The target is the bacterial transcriptional repressor CopY: MSRPAGEELSRRERQMMDVVYRLGRATAADVQQAIPDPPSYSAVRAILRILEEKGHLKHEQDGPRYVFLPKVSRERARRSALRQLVQTFFEGSTAQAVAALLGEPDAKLSDEEIGRLAILIAQARKEDR

The starting binder is this nanobody, numbered sequentially along its chain: QVQLQESGGGLVQAGGSLRLSCAASGRTISGYTMGWFRQAPGKEREFVAAISPIGGPTKYVDSVKGRFTISRDNSKNTVYLEMNSLKPEDTAVYYCGAQSILFLGPLTVENFAYWGQGTQVTVSS

Backbone model:
Amino acid sequence: MSRPAGEELSRRERQMMDVVYRLGRATAADVQQAIPDPPSYSAVRAILRILEEKGHLKHEQDGPRYVFLPKVSRERARRSALRQLVQTFFEGSTAQAVAALLGEPDAKLSDEEIGRLAILIAQARKEDR
Amino acid sequence: QVQLQESGGGLVQAGGSLRLSCAASGRTISGYTMGWFRQAPGKEREFVAAISPIGGPTKYVDSVKGRFTISRDNSKNTVYLEMNSLKPEDTAVYYCGAQSILFLGPLTVENFAYWGQGTQVTVSS
Repeated sequence: MSRPAGEELSRRERQMMDVVYRLGRATAADVQQAIPDPPSYSAVRAILRILEEKGHLKHEQDGPRYVFLPKVSRERARRSALRQLVQTFFEGSTAQAVAALLGEPDAKLSDEEIGRLAILIAQARKEDR
Repeated sequence: QVQLQESGGGLVQAGGSLRLSCAASGRTISGYTMGWFRQAPGKEREFVAAISPIGGPTKYVDSVKGRFTISRDNSKNTVYLEMNSLKPEDTAVYYCGAQSILFLGPLTVENFAYWGQGTQVTVSS
């Protein structure tokens, strides 16, 4: 069994992480059923162990089987994803990302929501943003 | 599990146009960065275009800017690549890929978890 190169996740590892986050808790069987053209059960188990060794998953024992969970909470993962979205599509500019969201045709903000956003923007400037 | 199938490839003269489609099934594409990559003979698969999971923002490799347009139609669960002013160097197998919003990163092959089978585009001079 060969390990993925470097510190990056392999394609299969990313598929399995996607499944575990989506389900919240998953056995190796749950993971195998959820990915396309899956590897063997034993390969899925081995890759899940690698992900745990890399610090991406943890497990709990539920009777005779392991149930895998994300080590980083869904909330922390969402914060990281938002940061990466801004970096990838908005060149690291929070201002461009906010402007794009506010410019959406379906963006309807009440006067109160606009006021709250203005306060948040002002606070960000004071905190040396 | 998201499954991707490309279509719309073919043979076209230089200067011509093609529209590629990538139909997704199994899951909605609305939570994914969708992208197009291509692989010419003897070369590695390279990034062409991507579209943000939250609508409009797009990214392109410099060599296709102004000629190619990526778009998505979430109601049809489909991504498109409109290719205009085609050149012989655009000849490649074109692949549709998907990257979960939870695992966003650089727009490289390694960061896309799901792929289609590919569709051949051949541009003759």

Every structure and every shift in binding described here is computed from a model of the interface rather than measured.

Computationally, the binder carrying Phe112Tyr binds far more favorably than the starting design. The change adds a hydroxyl to an aromatic ring in CDR3, the nanobody's third binding loop, and either ring only grazes the target's Arg11. The differences lie elsewhere in the loop: binder Leu102 gains contact with target Ala77, and binder Phe103 trades target Asp18 for Leu9. The loop may be settling differently, but the contacts do not explain so large a gain. This mutant becomes the running best.

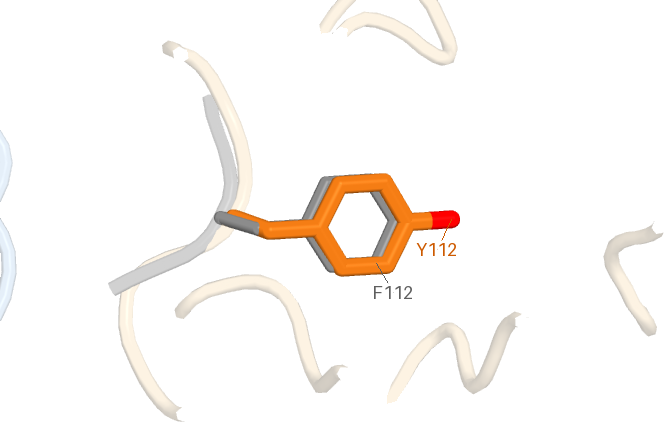
Phe112Tyr, with the old side chain in gray and the new in orange; target residues, blue in close-ups, are too distant to be drawn here. In every panel, a dashed line is a polar contact in that particular model; some don't hold up in repeat predictions, and the text doesn't count them.

Arg27Ile and Phe103Leu, when placed in the running best, shift predicted binding favorably. In CDR1, the binder's Arg27 holds a positive charge close to the target's Arg22, and isoleucine keeps that contact without the repulsion. In CDR3, Leu103 gives up target Leu9, stays against Met17 and Tyr21, and adds packing with Arg14 and Asp18. Binder Tyr32 also gains a hydrogen bond to target Asp18, and binder Val2 a backbone one to target Ala34. Either change could be responsible, and both are carried forward.

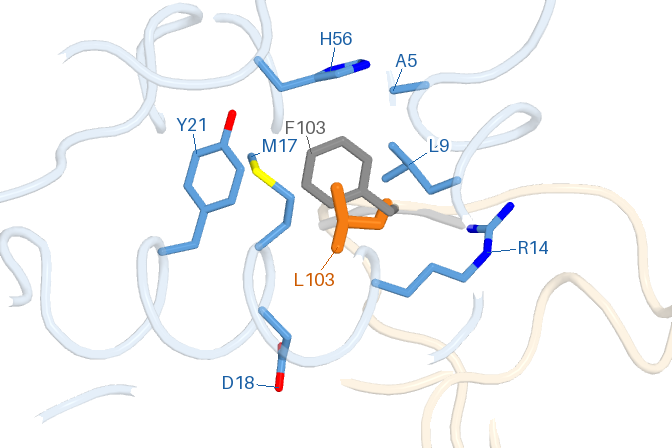
Phe103Leu among target residues including Leu9, Arg14, Met17, Asp18 and Tyr21.

Swapping in Thr33Asn and Tyr114Asn is predicted to leave the nanobody a far weaker binder. Position 33, in CDR1, rests against the target's Phe89 either way. The binder's Tyr114, at the end of CDR3, lies against target Gln15, Asp18 and Pro36 and hydrogen bonds to Asp18 and Arg22, whereas the much shorter asparagine only skims Gln15 and Asp18. Its neighbor Ala113 also loses a backbone hydrogen bond to target Gln15. The missing tyrosine looks like the main cost, though the pair cannot prove it, and neither change is kept.

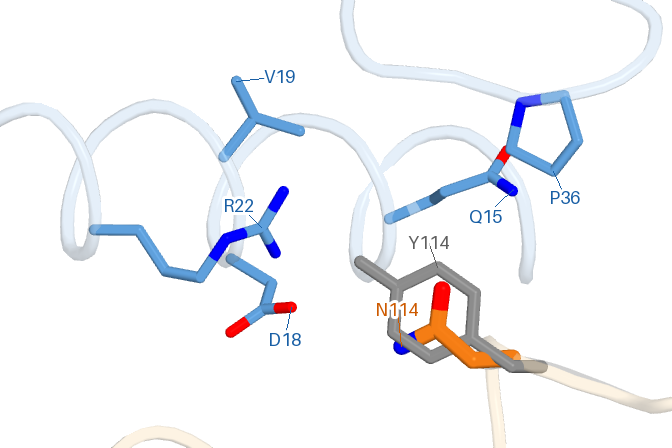
Tyr114Asn beside the target's Gln15, Asp18, Val19, Arg22 and Pro36.

Adding Ile101Val and Tyr114Asn to the binder should make binding much weaker. Valine is one carbon shorter than isoleucine, and this CDR3 position slips from packing against the target's Leu85 to brushing its Ala81. Asn114 again fails to replace the tyrosine's contacts, and the binder's Trp115 comes away from target Arg11. Two large losses now share Tyr114Asn, which strengthens the suspicion that the tyrosine matters.

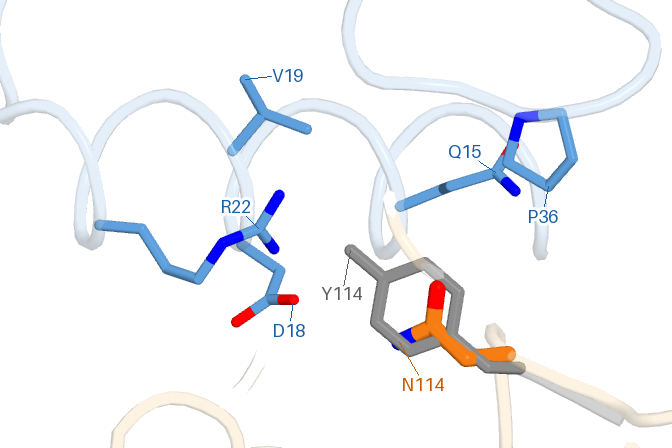
Tyr114Asn in this mutant, with target Gln15, Asp18, Arg22 and Pro36.

In the model, the binder carrying Gly26Gln and Leu107Phe binds comparably to the running best. Position 26, in CDR1, hardly reaches the target's Arg22 with or without a side chain. In CDR3, Leu107 sits against target Thr88, and phenylalanine keeps that contact while extending to Phe89. A few contacts fade elsewhere, including that of binder Ala50 with the same Phe89, so gains and losses may cancel. A larger hydrophobic residue seems acceptable at 107, but the running best stays as it is.

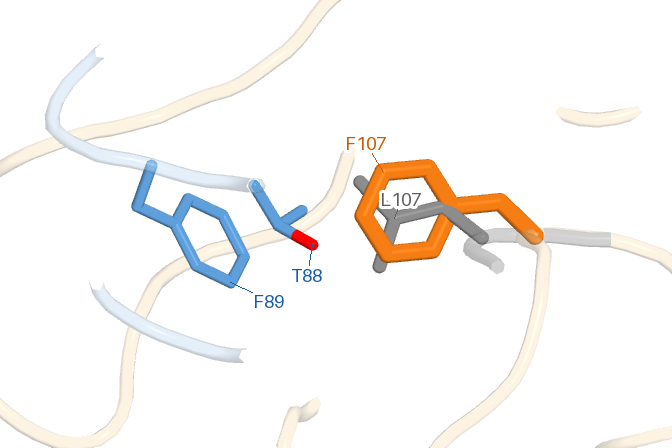
Leu107Phe next to the target's Thr88 and Phe89.

Asn111His, when placed in the running best, leaves predicted binding about where it was. Both side chains at this CDR3 position lie against the target's Arg14 and hydrogen bond to it, so histidine's ring appears to do the job of asparagine's amide. A hydrogen bond from binder Lys59 to the backbone of target Thr88 disappears at no evident cost. The change is not kept.

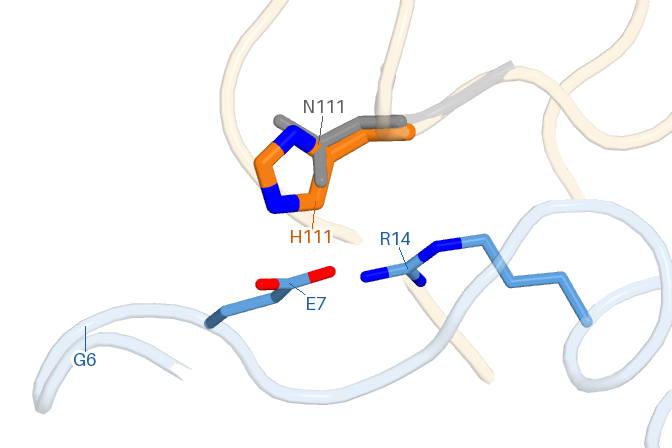
Asn111His with the target's Gly6, Glu7 and Arg14.

Swapping in Leu107Asn is expected to make the nanobody a far weaker binder. Asparagine is close to leucine in size but polar, and it finds no stable contact where leucine meets the target's Thr88. Binder Lys59 and Pro106 pick up contact with that threonine, while binder Ala50 loses target Phe89 and binder Leu102 loses target Ala77 and Arg78. Since this change comes alone, it points to a need for nonpolar packing at 107, which may also steady the rest of the loop.

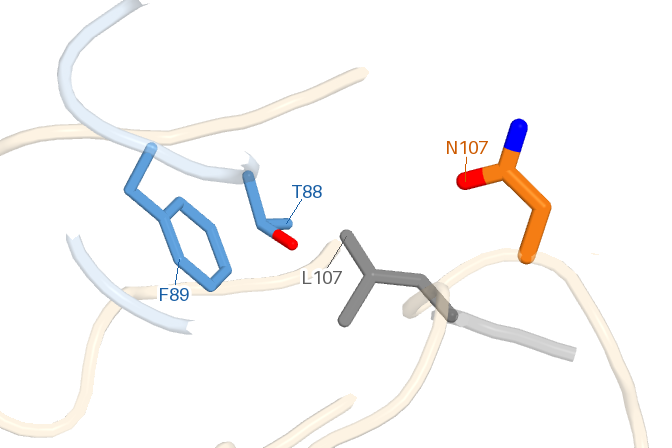
Leu107Asn near the target's Thr88 and Phe89.

Adding Ser100Arg and Leu107Gln should weaken binding greatly. The model cannot place this mutant reliably on the target, so there are no new contacts to read. In the running best, the small Ser100 of CDR3 hydrogen bonds to target Asp18. Arginine would complement that charge but may simply not fit, and glutamine puts another polar group where leucine meets target Thr88. Either or both could account for the loss.

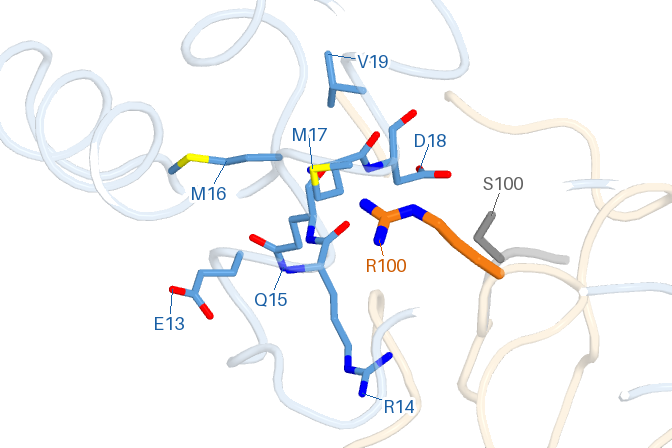
Ser100Arg, laid onto the earlier design's pose, with the target's stretch from Glu13 to Val19.

Computationally, the binder carrying Gly26Arg and Tyr114Lys binds far less favorably than the running best. Again no trustworthy arrangement of the complex emerges. Lysine removes the ring and hydroxyl that engage the target's Gln15, Asp18, Arg22 and Pro36, and both changes add positive charge at positions near that Arg22. Lost packing and repulsion are plausible causes, but they cannot be separated here.

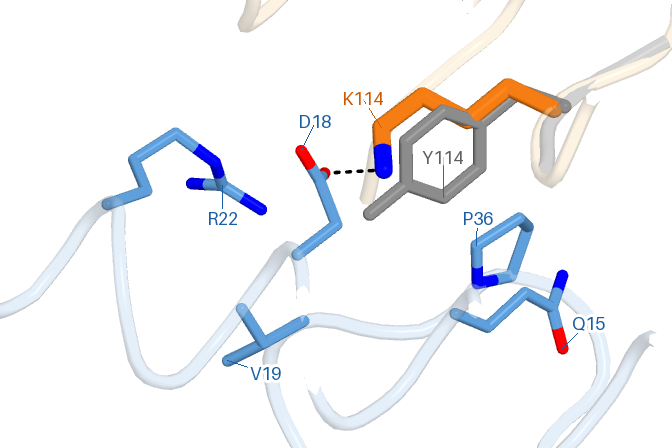
Tyr114Lys with the target's Gln15, Asp18, Val19, Arg22 and Pro36.

Gly55Leu, when placed in the running best, leaves modelled binding essentially unchanged. This CDR2 glycine is only just within reach of the target's Ala100, Leu101 and Glu104, and leucine makes proper contact with Leu101. The pairing is chemically sensible, but it may be too peripheral to matter, and the glycine stays.

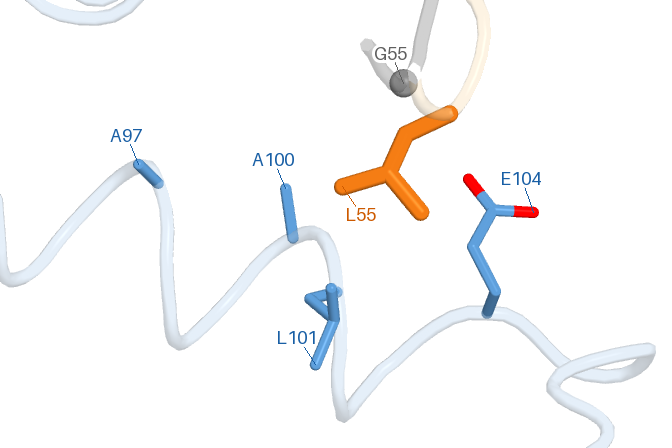
Gly55Leu beside the target's Ala97, Ala100, Leu101 and Glu104.

Swapping in Gly55Lys is predicted to leave the nanobody an equally good binder. Lysine reaches beyond glycine's glancing contacts to form a salt bridge with the target's Asp106, while binder Lys59 loses its hydrogen bond to the backbone of target Thr88. Salt bridges at the edge of an interface often bring little, because water already serves both charges well, and that may apply here. This change is also left behind.

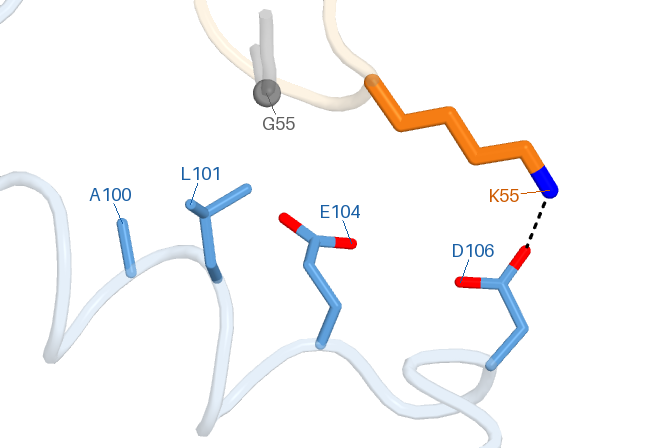
Gly55Lys with the target's Ala100, Leu101, Glu104 and Asp106.

Adding Tyr32Lys and Leu103Val should make binding much weaker. The binder's Tyr32, in CDR1, hydrogen bonds to both Asp18 and Arg22 of the target. Lysine makes no lasting contact, perhaps because a charge that attracts the first partner repels the second. Meanwhile the shorter valine at 103 only brushes target Arg14, Met17, Asp18 and Tyr21, which leucine packs against. With two neighboring holds loosened at once, the loss cannot be assigned to just one.

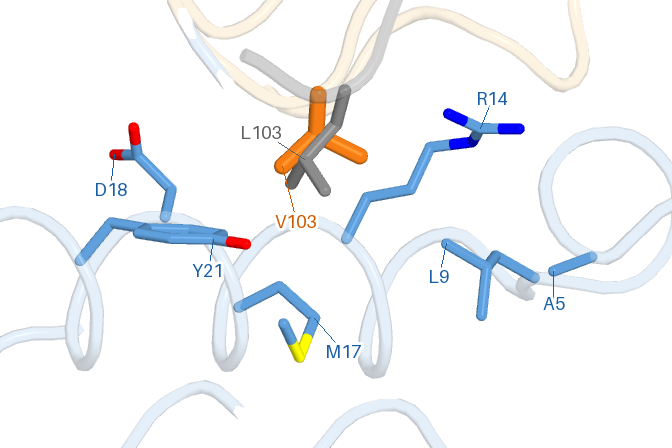
Leu103Val among target residues including Arg14, Met17, Asp18 and Tyr21.

By the model's estimate, the binder carrying Leu107Arg binds far less favorably than the running best. Leucine's packing against the target's Thr88 vanishes, arginine settles on nothing in its place, and the other contacts hold. Phenylalanine appears tolerated here while asparagine and arginine are not, which suggests that hydrophobic character counts for more than exact size.

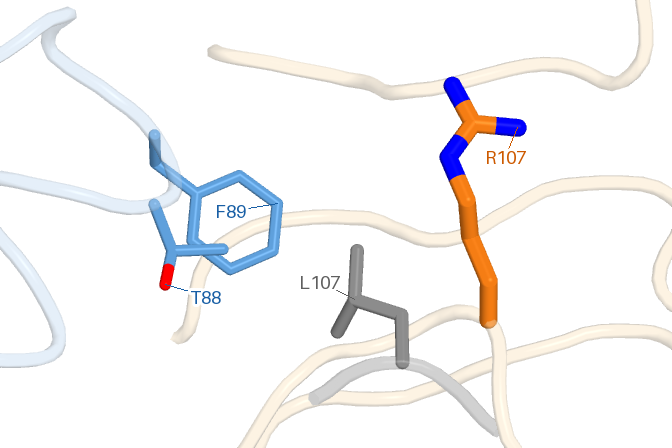
Leu107Arg near the target's Thr88 and Phe89.

Ile51Val, when placed in the running best, leaves predicted binding where it was. Both versions of this CDR2 residue make only marginal contact with the target's Phe89, so trimming a carbon takes little from the interface. The isoleucine is retained.

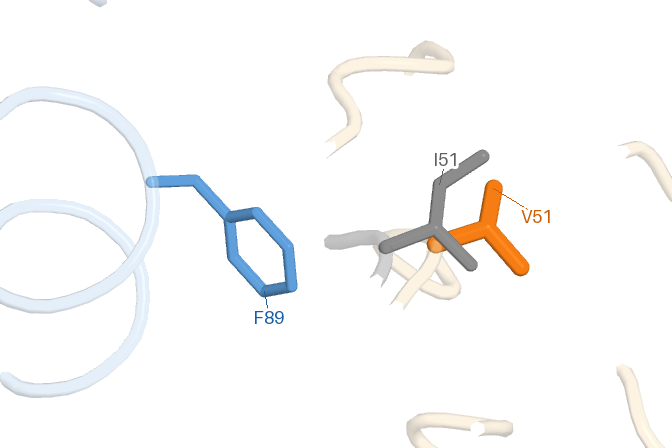
Ile51Val with the target's Phe89.

Swapping in Ser100Gly is predicted to make the nanobody a stronger binder. Glycine gives up serine's hydrogen bond to the target's Asp18 and scarcely touches that residue. However, the backbone of binder Ile101 now hydrogen bonds to Asp18 instead, and Ile101 gains packing against target Tyr21 and Arg22. Removing the side chain probably gives CDR3 the room or flexibility to lie closer to this helix, outweighing contacts lost at target Gln84 and Thr88. This mutant becomes the running best.

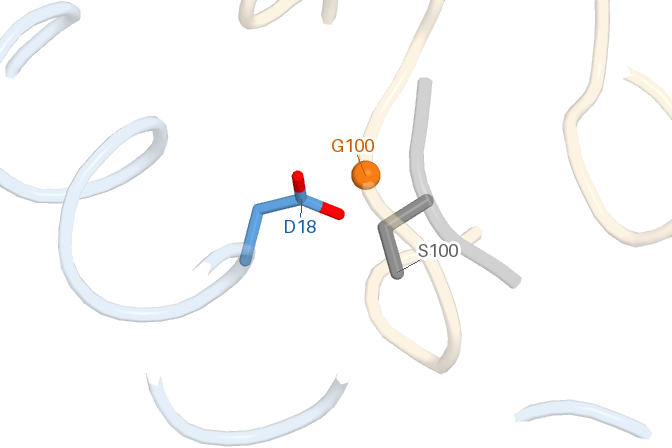
Ser100Gly beside the target's Asp18.

Adding Ile27Leu and Ser52Leu should make binding weaker. At 27, the differently branched leucine lets go of most of the contact with target Arg22. At 52, in CDR2, leucine extends serine's contact with target Phe89 to Leu85 and Phe90, but binder Ile54 and Pro57 lose their packing on Leu85 and Phe89 respectively. The larger residue may be displacing its neighbors, and new hydrogen bonds to target Thr88 do not rescue the mutant. Either change could be at fault, and both are dropped.

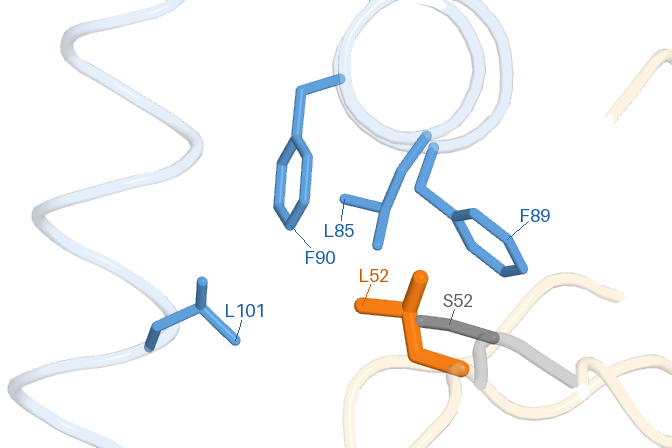
Ser52Leu with the target's Leu85, Phe89, Phe90 and Leu101.

Computationally, the binder carrying Lys59Ala binds comparably to the running best. Alanine at this CDR2 position still touches the target's Phe89, as lysine does, so the long chain and its charge appear dispensable. With nothing gained, the lysine stays.

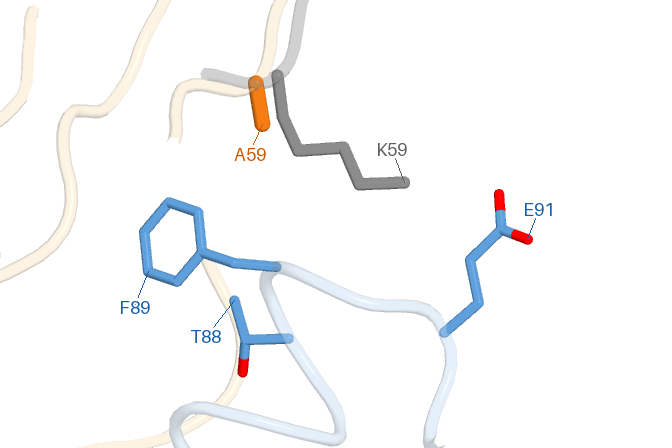
Lys59Ala next to the target's Thr88, Phe89 and Glu91.

Gly100Asp, when placed in the running best, shifts predicted binding unfavorably. Where glycine makes almost no contact, aspartate forms a salt bridge with the target's Arg14, but it also presses against the like-charged Asp18, and binder Ile101 loses its packing on target Tyr21 and Arg22. The new charge pair seems worth less than the close fit that glycine allows, and the change is not kept.

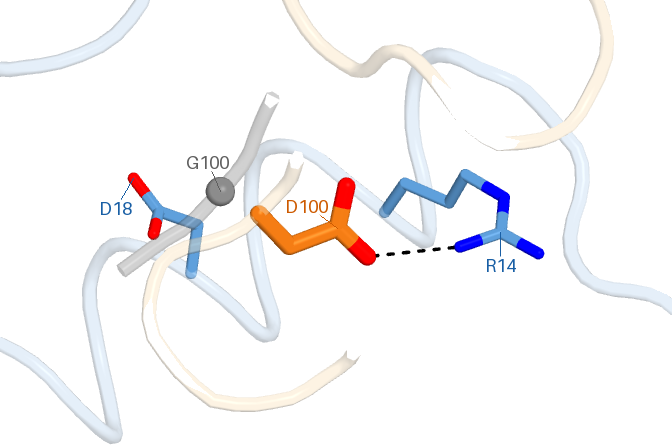
Gly100Asp with the target's Arg14 and Asp18.

The best design overall carries Arg27Ile, Ser100Gly, Phe103Leu and Phe112Tyr. It has a confidently modelled interface and is predicted to bind far better than the start. Its sequence is: QVQLQESGGGLVQAGGSLRLSCAASGITISGYTMGWFRQAPGKEREFVAAISPIGGPTKYVDSVKGRFTISRDNSKNTVYLEMNSLKPEDTAVYYCGAQGILLLGPLTVENYAYWGQGTQVTVSS

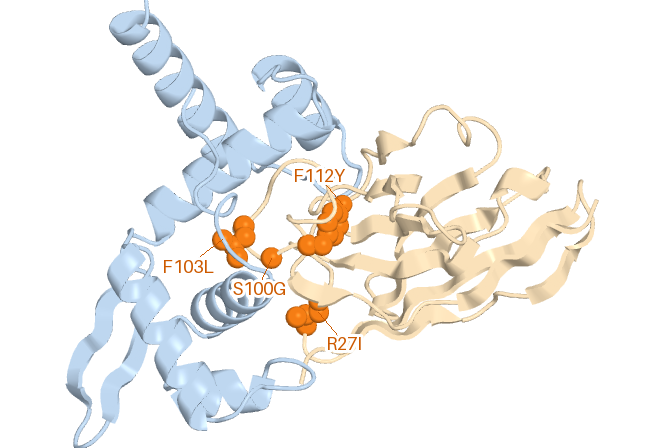
The whole final complex, with the target in pale blue, the binder in pale orange and the side chains that differ from the start as orange spheres.

The predictions favor a binder that serves two different surfaces of CopY. The first is the charged helix running from Arg11 to Arg22, with Asp18 at its heart. Here they favor tyrosines at binder positions 32 and 114, which combine packing with hydrogen bonds, and leucine at 103, although all three are tested only in paired changes. Position 100 does best as glycine, apparently letting Ile101 settle onto the helix, and 111 accepts either asparagine or histidine against target Arg14. The preferred design also has an uncharged isoleucine at 27, beside target Arg22, and a tyrosine at 112, whose large benefit has no clear source in direct contact.

The second surface is the largely nonpolar patch around target Leu85, Thr88, Phe89 and Phe90, covered mainly by CDR2 and the binder's Leu104 and Leu107. Here the predictions favor a hydrophobic side chain at 107, while the changes tried at 51, 55 and 59 make little difference. They argue against polar or charged residues at 107, bulky or charged ones at 100, and probably against losing either contact tyrosine, shortening 103 or crowding 52. Neither new salt bridge improves predicted binding, so on this target the model appears to reward a close fit more than added charge pairs.